# Shaping a minibinder against a GmrSD N-terminal domain protein

The target was a bacterial GmrSD restriction endonuclease N-terminal domain-containing protein, possibly just one domain of it: MKFSDIKPYTKDGNYRVHHPLKYLKSTIETYIEEGLQLNPDFQRGHVWTEEQQVKFVEHLLRGGKTTPVYLNQKGWMKKPEGEFVCVDGLQRITACLRFLNNEIPVFGHFLGEYEDSLSNLIALEFVINDLPTKKDVLKWYIELNTGGTVHSEEEIARVKNMLNELEAAG

The starting design was an 81-residue minibinder: GREYDSLIEEVEEAERVVRRAVEVLELEDGDEVVLIVIPPDGAEFIAEFRGGAEALERVLRRLLKSAGAERASVEVIVRKR

The two are predicted to dock like this:
């Protein structure tokens, strides 16, 4: 068996990109201008509390490992077409943007109260796939959240129900 | 892998940088690419992807726009498949 015989989640591959935290706002604005939907209908309905948001940003600022933000854009390698969607990571993005916008305190301080600048080394990893259909995206979401990402059983069940409805309709 | 470096002073220069990178690195569809964009403050946008000139230009333009910089250092590293 060759490694190249292993079927990836995408035919043409995906790409990984590290976006420095200090540039996250402009990065998200750039993606939104390209049609990114941060909160598509299959994105989980669970919203982090402010305490959870603060704890996430504190973890990130200490250099903690974080799960990548997962996006999908059909055809991005050659001719982008169809939906550009955030598959997972809306709450992480939201927490970071709230801190960057001086809306939540982290280690007891709003961004504007810090005397120095954010480290250039603090970044969020984004993974962007080119899956062709909504069904493929929903299947990928389920595998991400059962194969190594912690999510509530309710969130997974909701997405499984959406997938079942799409398969029944088609 | 092979490497190409450039300085960009305007976003419009992205097409030129891609064309030169393609020529120097013999970039083809399916090649593995590492693209690094460094605005003046030294922060690093690092993208890893598989693709040719069209993918490279698209990703480069995204990173340059995300950086919001009129000037950036651009490194392109290609690994042939």
């Amino acid at each position: 068996m060759k490694f190249s015989d292993i079927k990836p989640y995408t035919k043409d591959g995906n790409y990984r990109v590290h976006h420095p935290l200090k540039y996250l706002k402009s990065t998200i604005e750039t993606y939104i201008e390209e049609g990114l939907q941060l909160n598509p209908d299959f994105q989980r309905g669970h919203v982090w509390t402010e305490e959870q948001q603060v704890k996430f940003v504190e973890h990130l600022l200490r250099g903690g490992k974080t799960t990548p933000v997962y996006l999908n854009q059909k055809g991005w390698m050659k001719k982008p077409e169809g939906e550009f969607v955030c598959v997972d990571g809306l709450q992480r993005i939201t927490a970071c943007l709230r801190f960057l916008n001086n809306e939540i305190p982290v280690f007891g301080h709003f961004l504007g109260e810090y005397e120095d600048s954010l480290s250039n080394l603090i970044a969020l990893e984004f993974v962007i796939n080119d899956l062709p259909t909504k069904k493929d995206v929903l299947k990928w979401y389920i595998e991400l959240n059962t194969g190594g990402t912690v999510h509530s059983e309710e969130e997974i069940a909701r997405v499984k129900n959406m997938l079942n409805e799409l398969e029944a309709a088609g | 892998g092979r490497e190409y470096d450039s300085l960009i002073e305007e976003v419009e220069e992205a097409e030129r940088v891609v064309r030169r990178a393609v020529e120097v690195l013999e970039l083809e569809d399916g090649d593995e690419v590492v693209l690094i964009v460094i605005p003046p403050d030294g922060a690093e946008f690092i993208a890893e992807f598989r693709g040719g000139a069209e993918a490279l230009e698209r990703v480069l333009r995204r990173l340059l726009k995300s950086a919001g910089a009129e000037r950036a250092s651009v490194e392109v590293i290609v690994r042939k498949r």

The site centred on a target strand, whose R16 and H18 formed backbone hydrogen bonds with E48 and I46 in the binder's third strand. On one side, the binder loop carrying P39, D41 and A43 gathered around target Y23. On the other, the binder's second helix ran from target W76 and M77 to the target helix bearing S26, T27, T30 and E34.

All structures and binding outcomes here were predictions, with no measurements behind them. Each round mutated the best design so far, and its mutations were carried forward only where stated.

## The loop beside target Y23

Round 1 introduced A43R and E44I, and computed binding went down sharply. In the binder loop, A43 had nestled against target P20, Y23 and N120, while E44 had only grazed target H18 and P20. The variant could not be placed reliably on the target, so its contacts were unknown. Arginine may have been too large for the space alanine filled, although neither mutation was tested alone.

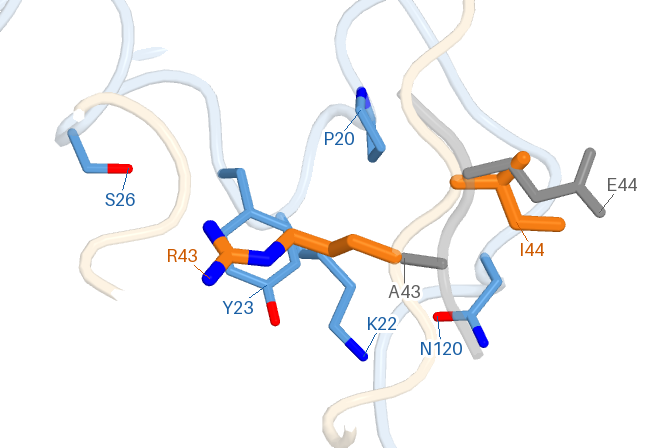
A43R and E44I are overlaid on the earlier design's pose near target P20, Y23 and N120, with old side chains gray, new ones orange and target residues blue. Here and below, any dashes link polar atoms that lie close in one sampled model; the text counts only contacts that most of the models share.

## The paired strand and the neighbouring helix

In round 2, F45L with R62L was predicted to bind more weakly. Leucine at strand position 45 still lay against target P20 and Y23. Leucine at helix position 62 touched target E34 and W76, but gave up arginine's salt bridge to E34 and hydrogen bond to target Y15. Losing either those polar links or the aromatic ring at 45 could have been responsible.

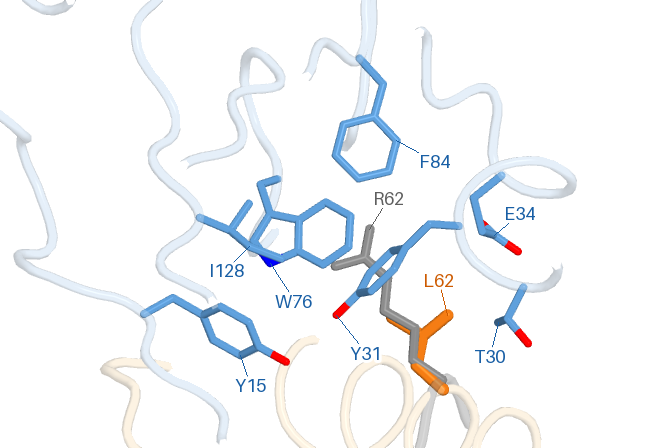
R62L is shown with target Y15, Y31, E34 and W76.

Round 3 combined E44L with R58D and underperformed badly in silico. Loop position 44 remained at the fringe of the interface. On the helix, R58 had rested against target W76 and P80 and hydrogen-bonded to that loop's backbone, whereas aspartate merely brushed target M77 and K78. It was probably too short to cover the same surface, and its side chain could not donate those bonds.

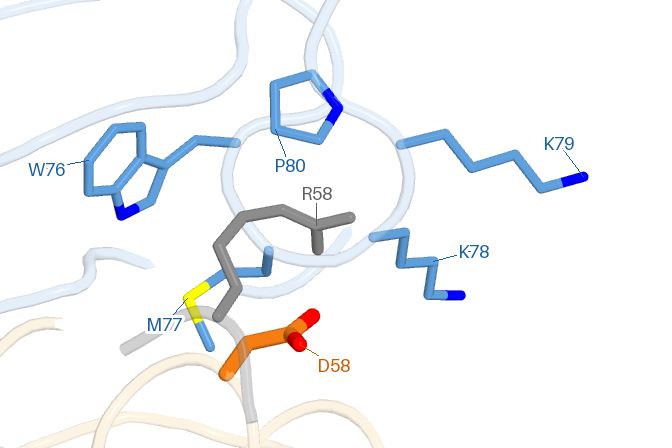
R58D appears beside the target loop from W76 to P80.

D29S and E48G, in round 4, were expected to reduce affinity. Loop position 29 lost only a faint contact with target K78, and G48 kept the backbone pairing with target R16. The contacts thus explained little, though glycine's flexibility may have made the strand less stable.

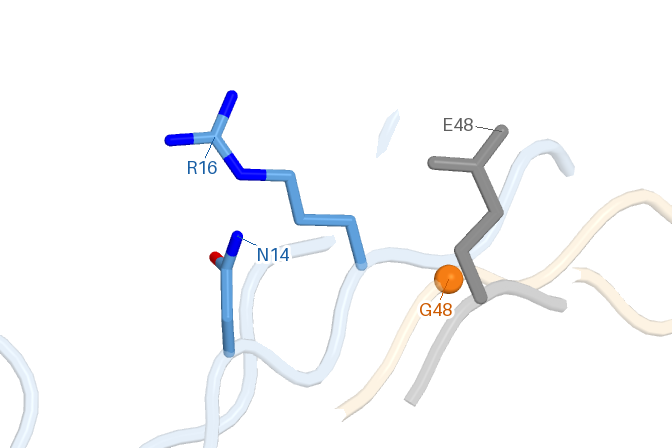
E48G is drawn with target N14 and R16.

Round 5 brought F45W and L63V, and computed binding fell steeply. Tryptophan retained the contacts with target P20 and Y23 and added H19. On the helix, L63 had lightly touched target V17 and H19, but valine made no lasting contact. Crowding by the larger ring or valine's poor fit to helices might have mattered; an added contact did not guarantee a gain.

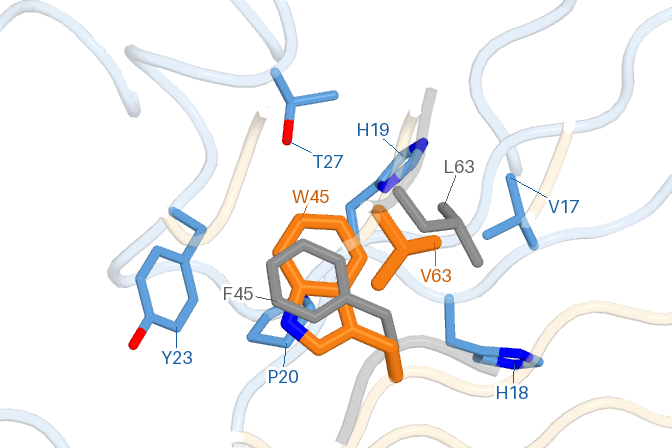
F45W and L63V are shown near target V17, H19, P20 and Y23.

With I46T and S66A in round 6, the design underperformed in silico. T46 still paired with the backbone of target H18, and A66 on the helix still met target T27 and kept the backbone hydrogen bond with S26. These unchanged contacts left the decline unexplained.

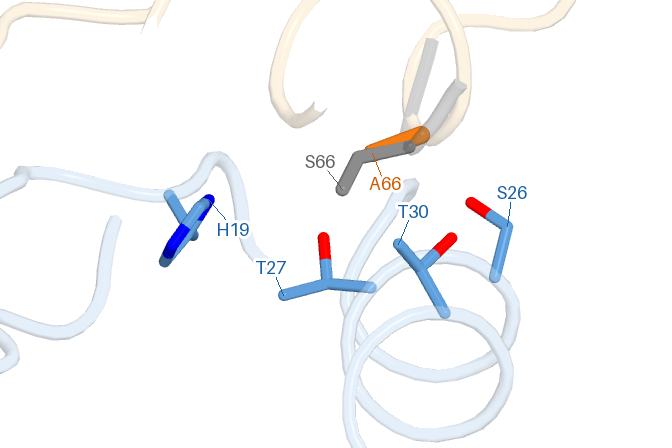
S66A is pictured with target H19, S26, T27 and T30.

## The helix face over target Y15 and W76

Round 7 introduced L63E and A72Q, and computed binding went up. Where leucine had scarcely reached the target, E63 formed hydrogen bonds with target Y15, H19 and Y31. Q72, in a loop, skimmed target Y23. Elsewhere, binder F45 gained contact with target H19, and binder E54 with target K78.

Tyrosine hydroxyls and a histidine ring can donate hydrogen bonds to a carboxylate, so this aromatic patch plausibly suited an acidic partner. That made E63 the likelier contributor, although its effect was not separated from that of Q72. Both mutations were carried forward.

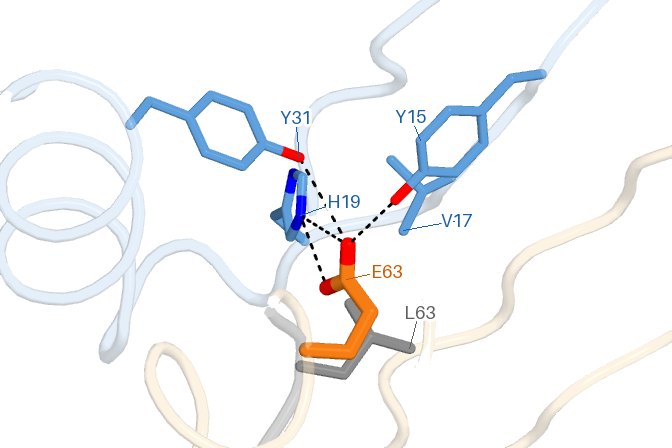
L63E is shown among target Y15, V17, H19 and Y31.

The round 8 variant, R58H with E63Y, was predicted to bind far more weakly. H58 kept a hydrogen bond to the backbone of target W76, but Y63 had no stable contact in place of the glutamate's network. Binder P39 and F45 also lost their hold on target Y23. The bulky tyrosine may have fitted poorly, with effects that spread across the interface.

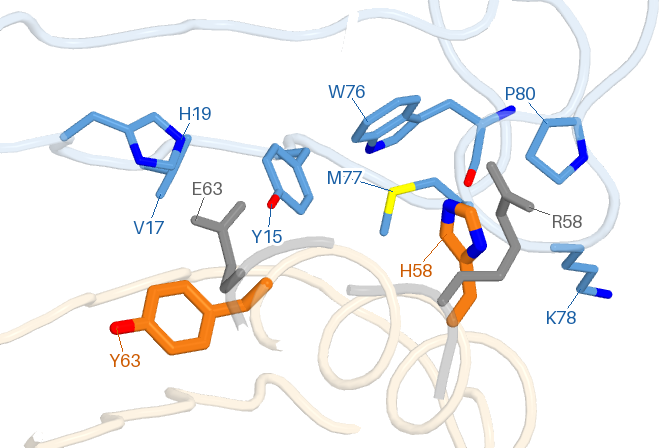
R58H and E63Y appear with target Y15, H19, W76, M77 and P80.

Round 9 paired E48Q with K65E, a combination expected to reduce affinity greatly. E48 had bonded to target R16 through its backbone, and K65 on the helix had leaned on target T30. No trustworthy arrangement of the new complex emerged. One possible cause was the charge reversal at 65, close to the acidic target residues E33 and E34.

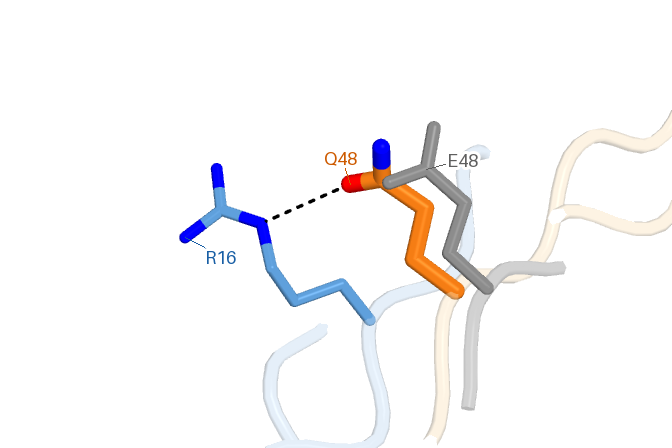
E48Q is drawn beside target R16.

In round 10, R58F with R62L outperformed the best design so far in silico. Both arginines had hydrogen-bonded to target Q73, and R62 had formed a salt bridge with target E34. Now F58 lay against target W76, M77 and P80, and L62 against target Y31 and W76. Binder F49 and V59 also gained contact with target M77.

A continuous nonpolar face seemed to suit this hydrophobic patch well enough to repay the lost polar bonds. R62L had also been part of the decline in round 2, so its value may have depended on its neighbours, or its partner mutations may have decided both outcomes. F58 and L62 were kept, joining E63 and Q72.

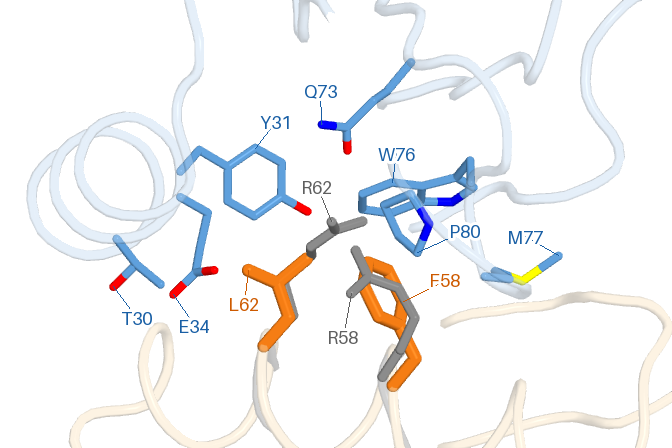
R58F and R62L are shown with target Y31, E34, W76, M77 and P80.

Round 11 tried A55N and S66N, and computed binding went down. On the helix, N55 stayed against target M77 and added a hydrogen bond to K78. N66 still touched target T27 but lost the backbone bond with S26, while binder E63 lost its bond to target Y31. The larger side chains may have nudged the helix out of position.

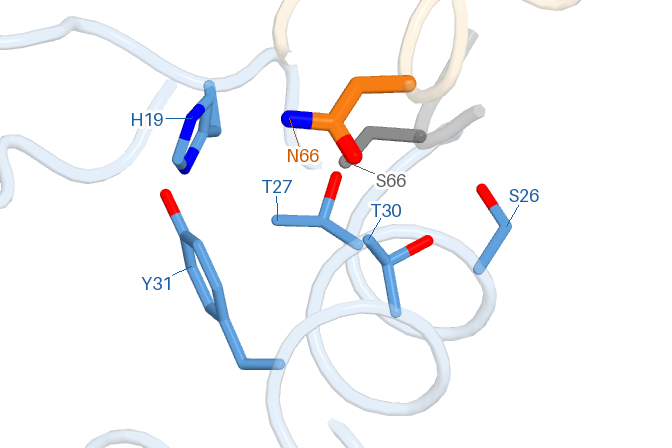
S66N is pictured near target S26, T27, T30 and Y31.

E48Q and F58L, in round 12, left computed binding about the same and were not retained. Q48 preserved the pairing with target R16, and L58 covered target M77 and P80 without reaching W76. A nonaromatic hydrophobic residue therefore appeared adequate at 58. The tolerance of E48Q also pointed toward K65E as the problem in round 9, though the background had since changed.

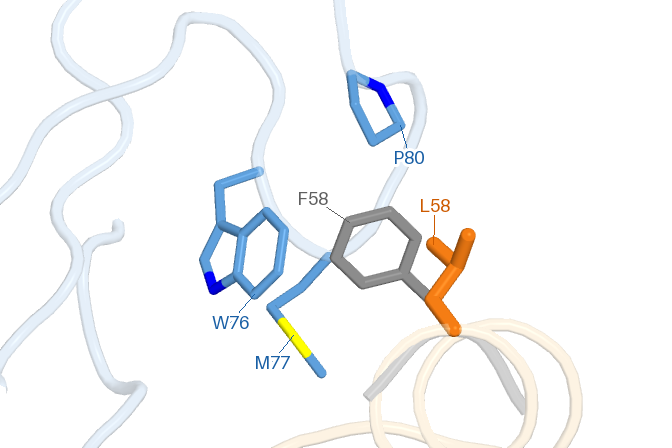
F58L appears with target W76, M77 and P80.

## The loops and the strand–helix core

Round 13 made the loop mutations D41G and Q72F, which were expected to reduce affinity severely. D41 had formed a salt bridge with target K22, a hydrogen bond with Y23 and a backbone bond with N120. By this stage, Q72 also hydrogen-bonded to target Y23. Neither replacement held a steady contact, and binder P39 and A43 lost some packing too, suggesting that these polar links had helped secure this edge of the interface.

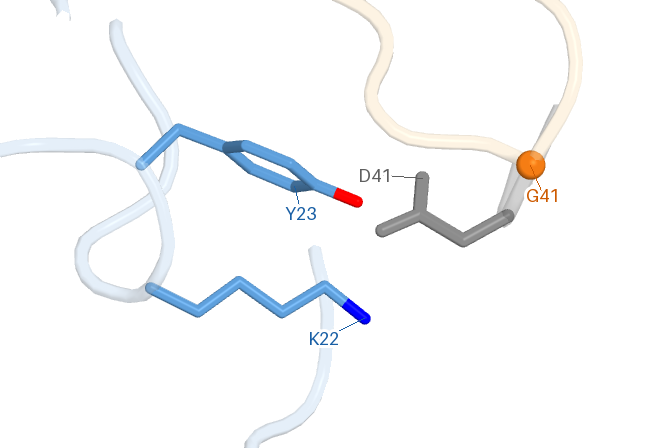
D41G is shown beside target K22 and Y23.

For round 14, A43S and E63R gave a design predicted to bind much more weakly. S43 stayed against target P20 and Y23 and hydrogen-bonded to N120. R63 touched target V17 and bonded to H19 and the H18 backbone, but the links to target Y15 and Y31 disappeared. Arginine, a long hydrogen-bond donor, apparently could not stand in for an acceptor, although S43 may have shared the cost.

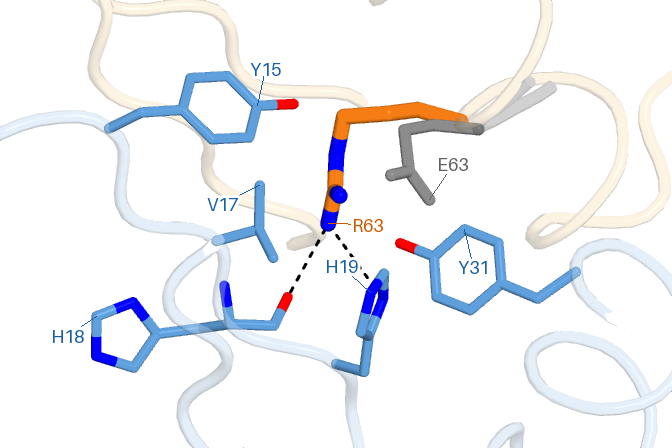
E63R is drawn among target Y15, V17, H18, H19 and Y31.

Round 15 combined A47L with S66G and underperformed in silico. On the strand, leucine met target Y15 and V17 just as alanine had. G66 kept the backbone bond with target S26 but no longer touched T27. Hydrogen bonds from E63 to target H19 and from Q72 to target Y23 were also lost. Extra bulk at 47 or a helix loosened by glycine could have accounted for this.

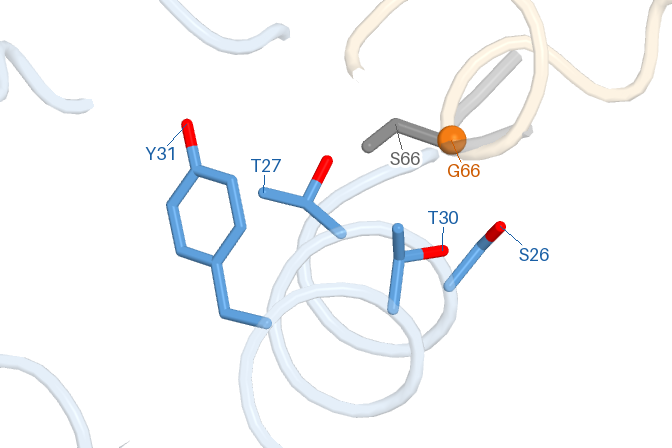
S66G appears with target S26, T27, T30 and Y31.

After A47N and E63L in round 16, computed binding went down by a wide margin. The modelled complex was too uncertain for its contacts to be read. Asparagine brought a polar group to a position that had sat against target Y15 and V17, and leucine could not reproduce glutamate's bonds to target Y15, H19 and Y31. Since the starting design had carried L63 and still formed an interface, A47N probably contributed.

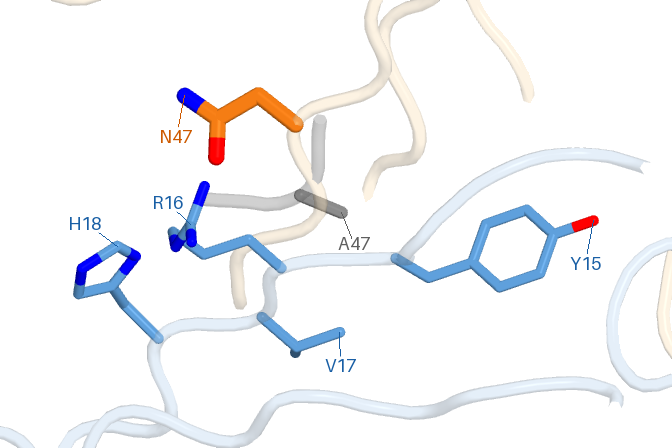
A47N is shown along target Y15, R16, V17 and H18.

## The whole interface

The best design overall came from round 10 and carried R58F, R62L, L63E and A72Q. Its interface was modelled with confidence, and it was predicted to bind far more tightly than the starting design.

Its sequence was: GREYDSLIEEVEEAERVVRRAVEVLELEDGDEVVLIVIPPDGAEFIAEFRGGAEALEFVLRLELKSAGAERQSVEVIVRKR

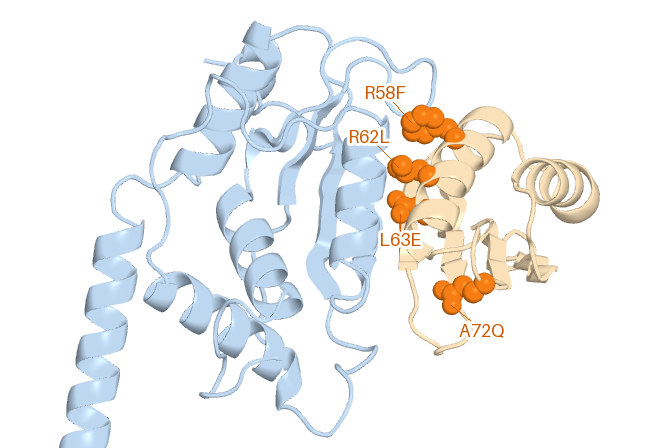
The final complex is shown with the target pale blue, the binder pale orange and the side chains that differ from the start as orange spheres.

Because mutations always came in pairs, preferences at single positions remained inferences. The predictions favored a binder strand paired through I46 and E48 with target H18 and R16, with a small A47 between the aromatic F45 and F49. On the helix, they favored hydrophobic side chains at 58 and 62, supported by A55 and V59, against the target surface around W76 and M77. Next to these, they favored glutamate at 63 to engage target Y15, H19 and Y31, followed by K65 and S66 against the target helix. Around target Y23, the favored loops offered P39 and a compact A43 for packing, with D41 and Q72 for hydrogen bonds.

The predictions disfavored variants that replaced E63, stripped the polar loop contacts, added bulk at 43 or 47, resized F45, put an acid at 58 or 65, or introduced glycine into the interface strand or helix.